Acidic side chains are costly to pull out of water, while greasy ones favor being covered, and this site sets the two side by side. It belongs to an addiction module antidote protein from Burkholderiales, possibly one domain of it, whose helices mix aspartates and glutamates with leucines and valines. The binder was a nanobody. Structures and outcomes alike were computed, with no experimental confirmation.

Target sequence: MAELYRDDPALALDVINDVIAGGDQGELLTVLRQLTQAFGGVQAVAGQAGLNPTQLYRTLSAQGNPALSSLTSILKAMGLRLAVRPI

Starting nanobody: QVQLVESGGGLVQAGGSLRLSCVVSGSSLRATITGWYRQAPGKQRELVAAISSRGSTKYVDSVKGRFTISKDNAKKTVYLQMNSLKPEDTADYFCNLKIFTRELISVWGQGTQVTVSS

Modelled complex:
């Protein structure tokens, strides 16, 4: 994921949005953790988001269940935001 | 088992056209990147074009404006339309599917030969 994002962000974002549409939370959190490597890893993203790195690592585990505010802060730290699209 | 089968290669004169097909079985095209790569004798395999699950595309500069990548999700097929072919386009053309799950899964087809005569 991180390598794909560095090489072509548009392709990477299309993949991420398909993972979101699939509705598998564990798959989404895994992909977001992989994406953090394009931004210096979980520790760097946590610092940018104003979050505890240990908490962020747990939040982005396949078993994590982030609050909406945590998810939006993590996305913002990576230059991303949520958007609502019709089905 | 995920499998890819390429077809549509052959011999064509310079300036001609070919359409390659890559049929995917054993997987959907959701959360995937499909690419066409080519390898000329004695050369490394290089990306030619890629398409995302949502339709974003990428081309190597040498084929921009001549080649078009497209897909049909219902048929699980990815196409490469090759126009204005040149002798330097002569190569084995390979389809690659990358599936983004917890692990990156990368699958290759067997390839199809394209030969462009002058």
């Amino acid at each position: 994921m991180a390598e794909l994002y560095r090489d072509d962000p548009a392709l990477a974002l299309d993949v991420i949005n398909d993972v979101i549409a699939g509705g598998d939370q564990g798959e989404l959190l895994t992909v977001l953790r992989q994406l953090t490597q394009a931004f210096g890893g979980v520790q760097a993203v946590a610092g940018q988001a104003g979050l505890n790195p240990t908490q962020l690592y747990r939040t982005l585990s396949a078993q994590g269940n982030p609050a909406l505010s945590s998810l939006t802060s993590i996305l913002k730290a990576m230059g991303l935001r949520l958007a609502v699209r019709p089905i | 088992q995920v499998q890819l089968v390429e077809s549509g290669g052959g011999l064509v004169q310079a300036g001609g056209s070919l359409r390659l097909s890559c049929v995917v079985s054993g997987s959907s095209l959701r959360a995937t990147i499909t690419g066409w790569y080519r390898q000329a004798p004695g050369k490394q395999r290089e990306l030619v074009a890629a398409i995302s699950s949502r339709g974003s595309t990428k081309y190597v500069d040498s084929v921009k404006g001549r080649f078009t990548i497209s897909k049909d999700n219902a048929k699980k097929t990815v196409y490469l339309q090759m126009n204005s072919l040149k002798p330097e386009d002569t190569a084995d053309y390979f389809c690659n599917l990358k599936i983004f799950t917890r692990e990156l899964i990368s699958v290759w087809g067997q390839g199809t030969q394209v030969t462009v005569s002058s």

Numbering runs sequentially along each chain, not by an antibody scheme. At the start, the nanobody's CDR2 lay along target Asp14 and Asp18, while Ile33 in CDR1 and Phe100 in CDR3 covered hydrophobic residues. Each round made replacements in the best design so far, called the reference.

The first round's variant, Ser56Arg/Lys58Trp, was predicted to lower affinity. In CDR2, Ser56 had hydrogen-bonded to target Asp14, whereas arginine merely rested on Ala10 and Leu11. Tryptophan gained a bond to the target's Asp7 backbone but left Leu11, apparently a poor trade overall.

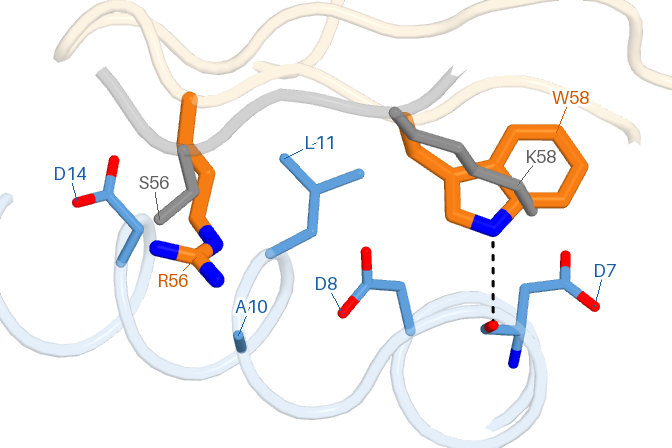
Lys58Trp and Ser56Arg near target Asp7, Leu11 and Asp14, with old side chains gray, new ones orange and target residues blue. Dashes in these pictures mark polar contacts in a single prediction; a bond that most other predictions lack is treated as absent in the text.

According to the model, Ser52Arg/Ser53Val/Lys58Asn sharply decreased binding. These CDR2 serines had hydrogen-bonded to target Asp14 and Asp18, respectively. No reliable pose emerged, so crowding by arginine and valine's lack of a hydroxyl are only plausible explanations.

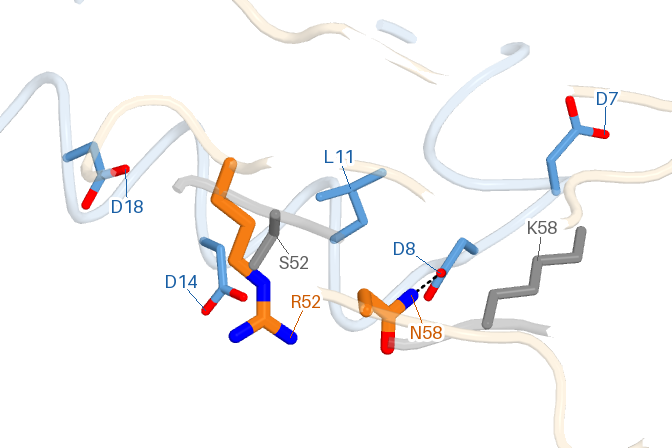
Ser52Arg and Lys58Asn near target Asp8, Leu11 and Asp14.

Round three tried Ile33Ala/Arg54Gln: a much worse binder, by prediction. Ile33 had covered target Leu4, Leu11 and Val15, and Arg54 in CDR2 had formed a salt bridge with Asp18. Hydrophobic bulk and charge went together, and the variant could not be placed with confidence.

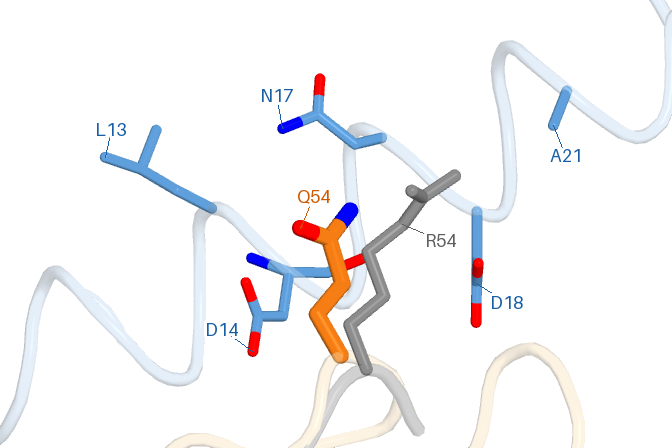
Arg54Gln, laid onto the earlier design's pose, near target Asp14, Asn17 and Asp18.

The Thr32Val/Ile33Leu mutant was expected to bind less tightly than the reference. Valine, like threonine, only grazed the target, and leucine kept target Leu11 and Val15 but missed Leu4. The pose shifted, breaking bonds from binder Ala31 to Asp18 and binder Ser52 to Asp14. Even conservative CDR1 changes could evidently disturb polar contacts nearby.

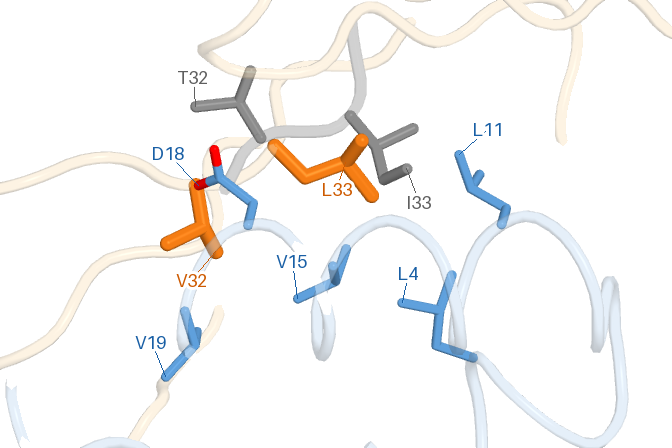
Ile33Leu and Thr32Val near target Leu4, Leu11 and Val15.

For Ala31Trp/Lys58Gln/Phe100Val, the computed outcome was strongly negative. Ala31 had bonded through its backbone to target Asp18, Lys58 had touched Asp8 and Leu11, and Phe100 had covered Met1, Leu4 and Val15. Without a dependable pose, added bulk in CDR1 and lost bulk in CDR3 both remained suspects.

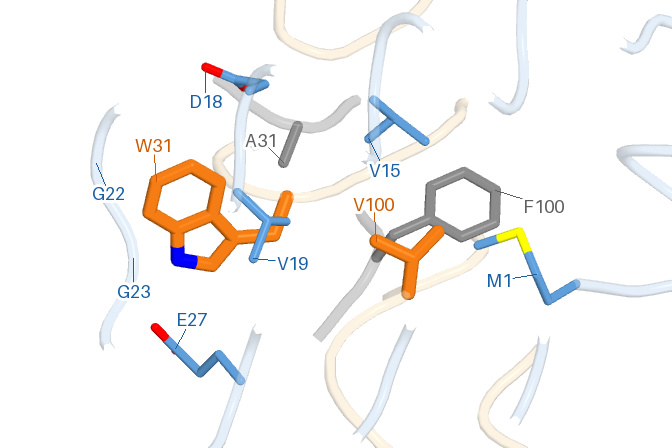
Phe100Val and Ala31Trp near target Met1, Val15 and Asp18.

Variant Thr32Ile/Ala50Asn/Arg54Tyr was predicted to lower affinity greatly. Thr32 and CDR2's Ala50 had only brushed target Val15 and Leu11, while tyrosine could not reproduce Arg54's salt bridge. The model found no convincing arrangement, leaving the cause open.

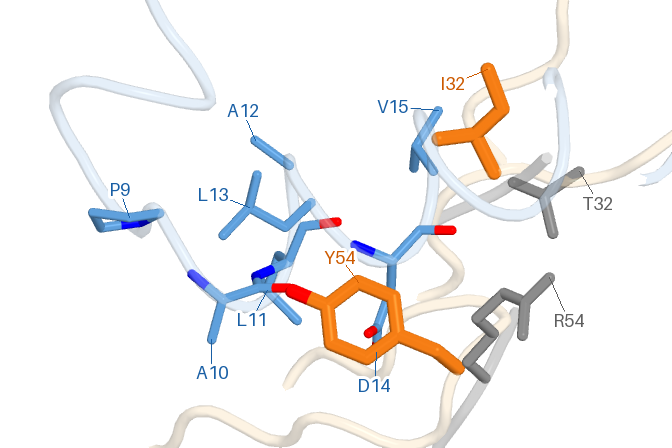
Arg54Tyr and Thr32Ile, laid onto the earlier design's pose, near target Leu11, Asp14 and Val15.

In round seven, the model indicated that Ala31Tyr/Phe100Tyr decreased binding. Tyr31 bonded to the target backbone at Gly22 and Gly23, and Tyr100 to Asp18. But the pose moved, Ala31's backbone bond disappeared, and binder Arg54 switched its salt bridge from Asp18 to Asp14. The new bonds apparently did not repay the rearrangement.

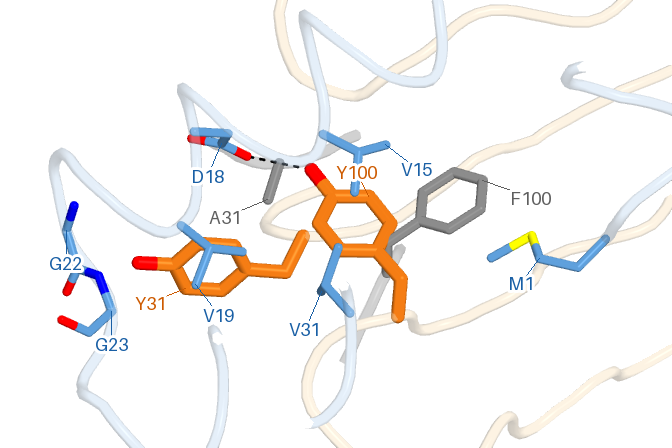
Phe100Tyr and Ala31Tyr near target Asp18, Gly22 and Gly23.

Next came Ser52Gly/Lys98Glu: a better binder in the prediction, and so the new reference. Glycine gave up serine's bond to target Asp14, although the backbone of binder Arg54 gained one. In CDR3, Glu98 reached target Met1, where lysine had found no steady partner. Binder Ile33 exchanged Leu4 for Tyr5, and framework Leu47 took up Leu4. Either replacement might have driven this repacking.

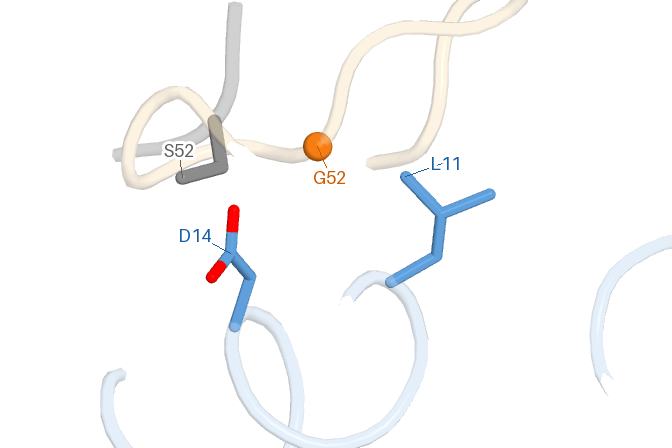
Ser52Gly beside target Leu11 and Asp14.

The Gly52Asn/Arg102Glu mutant was expected to bind far less tightly than this reference. Arg102 in CDR3 had formed a salt bridge with target Asp24 and lain against Gly26 and Glu27, so glutamate probably met repulsion. Asparagine also added bulk near target Asp14, and no trustworthy pose was available to separate the effects.

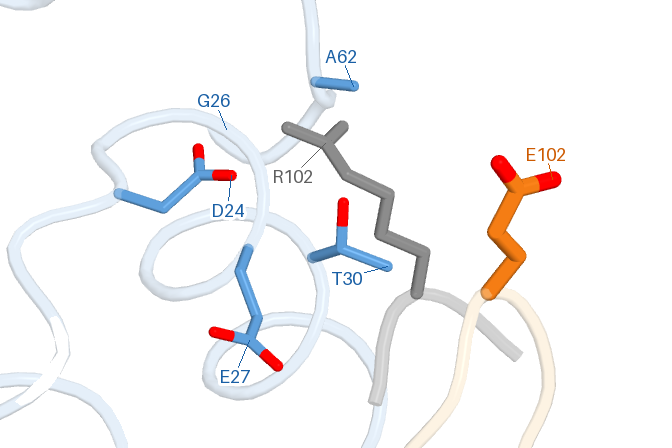
Arg102Glu, laid onto the earlier design's pose, near target Asp24, Gly26 and Glu27.

In round ten, Arg54Ser/Ser56Arg/Glu98Lys was computed to be strongly unfavorable. Ser54 bonded to target Asp14 but lost the Asp18 salt bridge, Arg56 touched Asp14 without hydrogen bonding, and Lys98 let go of Met1. Moving an arginine along the loop did not recreate its pairing, a reminder that charge needs geometry.

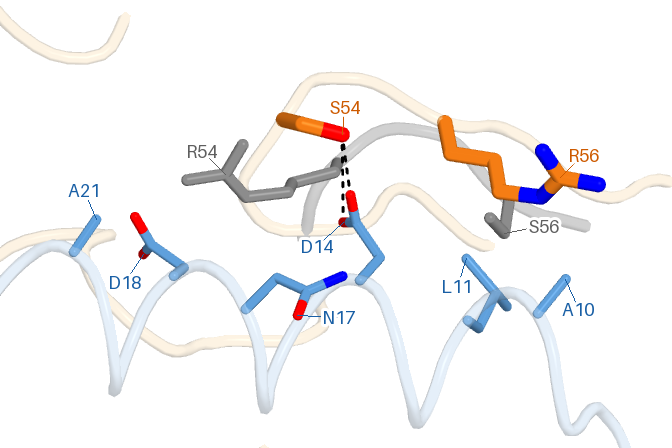
Arg54Ser and Ser56Arg near target Ala10, Asp14 and Asp18.

Variant Gly52Glu/Ser53Tyr/Leu104Met was predicted to weaken binding severely. It put an acid near target Asp14, a large ring in place of a serine that bonded to Asp14 and Asp18, and methionine where CDR3's Leu104 had met Gln34. Repulsion and crowding seem likely, though the pose was too uncertain to tell.

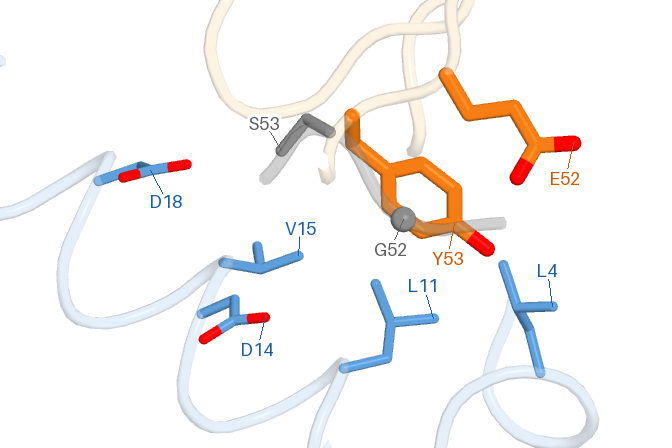
Ser53Tyr and Gly52Glu near target Leu11, Asp14 and Asp18.

According to the model, Thr32Ser/Gly52Ser/Thr101Gly increased binding, and it became the reference. The restored Ser52 again touched target Leu11 and bonded to Asp14, while backbone bonds from binder Arg54 and Gly55 to Asp14 lapsed. Ser32 still grazed target Val15, and Gly101 kept threonine's backbone bond to Gln34. The recovered hydroxyl may have helped, as may a more flexible CDR3.

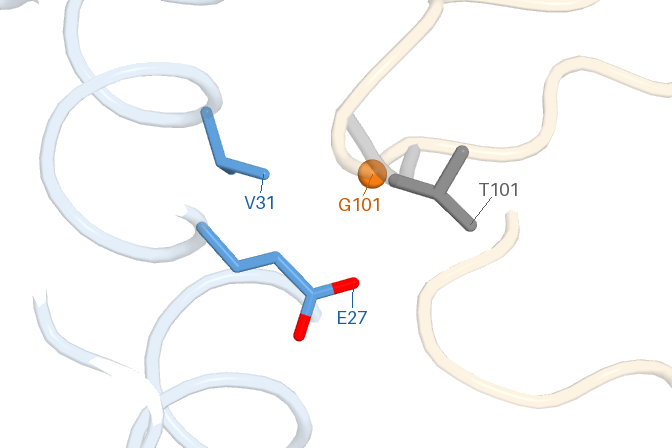
Thr101Gly near target Glu27 and Val31.

Round thirteen tried Ser52Thr/Arg54His/Ser56Leu: a far weaker predicted binder. Threonine preserved serine's contacts, but histidine exchanged the salt bridge with target Asp18 for a hydrogen bond to Asp14. Leucine lay on target Ala10 and Leu11 and abandoned Asp14, so lost polar pairing is a reasonable reading.

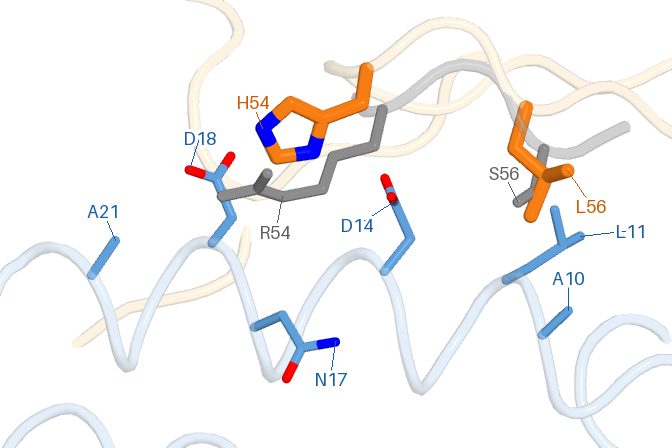
Arg54His and Ser56Leu near target Ala10, Asp14 and Asp18.

The Arg54Thr/Gly101Ala mutant was expected to bind much less tightly than the reference. Threonine bonded to target Asp14 and touched Asp18 without a salt bridge. Alanine lost the backbone bond to target Gln34, and neighboring binder residues Phe100 and Arg102 slipped off Leu35 and Glu27. Both loops had changed, so neither can take the blame alone.

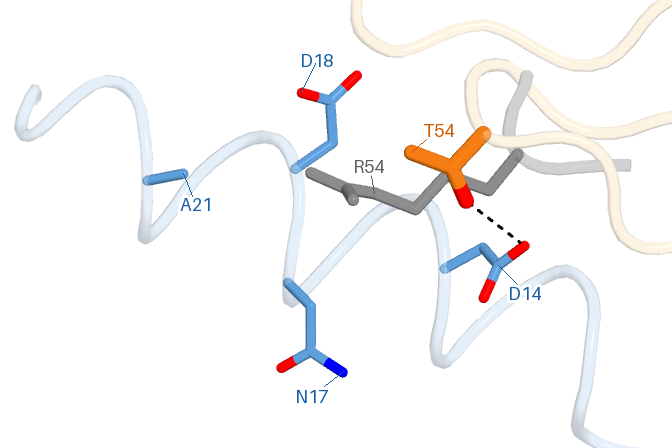
Arg54Thr near target Asp14, Asn17 and Asp18.

For Ile33Val/Arg54Asn, computed binding was roughly unchanged, and the reference stayed. Valine lost target Val15, and asparagine touched only Asp14. Meanwhile binder Ala50 reached target Leu4, Glu98 bonded to Tyr5, and Phe100 settled against Tyr5 too. Those gains may have compensated; in any case, the Asp18 salt bridge was dispensable here.

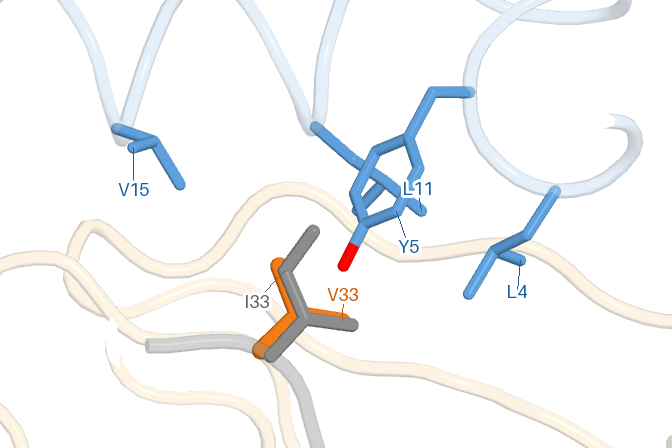
Ile33Val near target Tyr5, Leu11 and Val15.

Variant Ser56Val/Phe100Ile was predicted to lower affinity substantially. Valine sat against target Asp14 without serine's hydrogen bonds. Isoleucine kept target Val15 and Val31 and added Met1, but missed Gln34 and Leu35, which the ring had reached. Both polar pairing and hydrophobic coverage appeared to suffer.

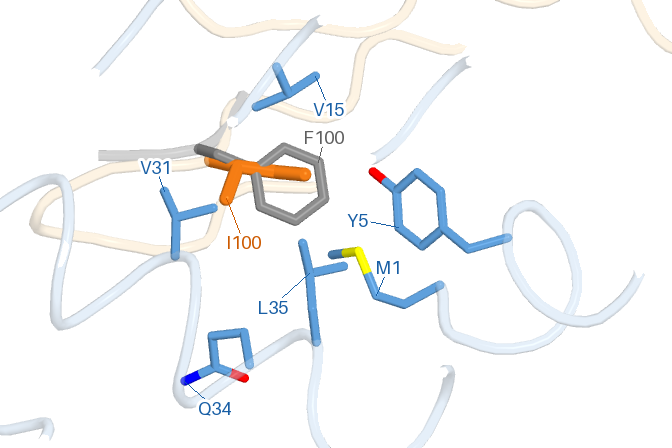
Phe100Ile near target Val15, Val31, Gln34 and Leu35.

In round seventeen, the model indicated that Ser32Ile/Ser52Asp/Ser56Glu greatly decreased binding. Besides enlarging a marginal CDR1 contact, it put carboxylates where serines had bonded to target Asp14. Repulsion is the natural inference, although no credible pose was obtained.

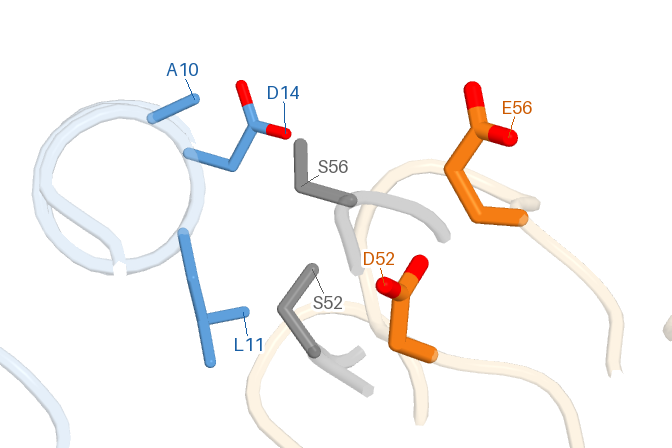
Ser52Asp and Ser56Glu near target Ala10, Leu11 and Asp14.

The best design overall came from round twelve and carried Thr32Ser/Lys98Glu/Thr101Gly relative to the start. It was predicted to bind far better than the starting nanobody, with moderate confidence in the modelled interface.

Final nanobody: QVQLVESGGGLVQAGGSLRLSCVVSGSSLRASITGWYRQAPGKQRELVAAISSRGSTKYVDSVKGRFTISKDNAKKTVYLQMNSLKPEDTADYFCNLEIFGRELISVWGQGTQVTVSS

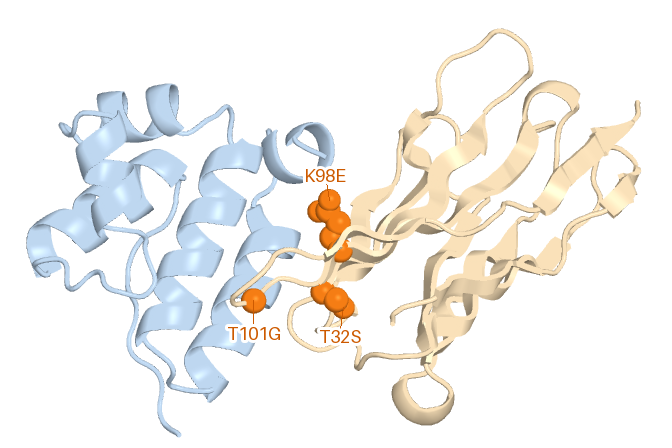
The final complex, with the target pale blue, the binder pale orange and side chains that differ from the start as orange spheres.

For this target, the predictions favor small hydrogen-bond donors facing its aspartates: binder Ser52 and Ser56 at Asp14, and Ser53 and the Ala31 backbone at Asp18. Glycine was also tolerated at 52. Binder Arg30, Arg54 and Arg102 suit target Glu27, Asp18 and Asp24, respectively, although asparagine could stand in at 54 alongside Val33.

The hydrophobic surface favors a branched side chain at binder position 33, over target Tyr5 and Leu11, and phenylalanine at 100, spanning Val15, Val31 and Leu35. Framework Leu47 covers target Leu4, and binder Glu98 and Gly101 reach Met1 and Gln34. Because replacements always came in groups, these preferences remain inferences. The predictions argue against acids facing the target's acids, bulky residues at binder positions 31, 52 and 53, and giving up the serine at 56 or the phenylalanine at 100.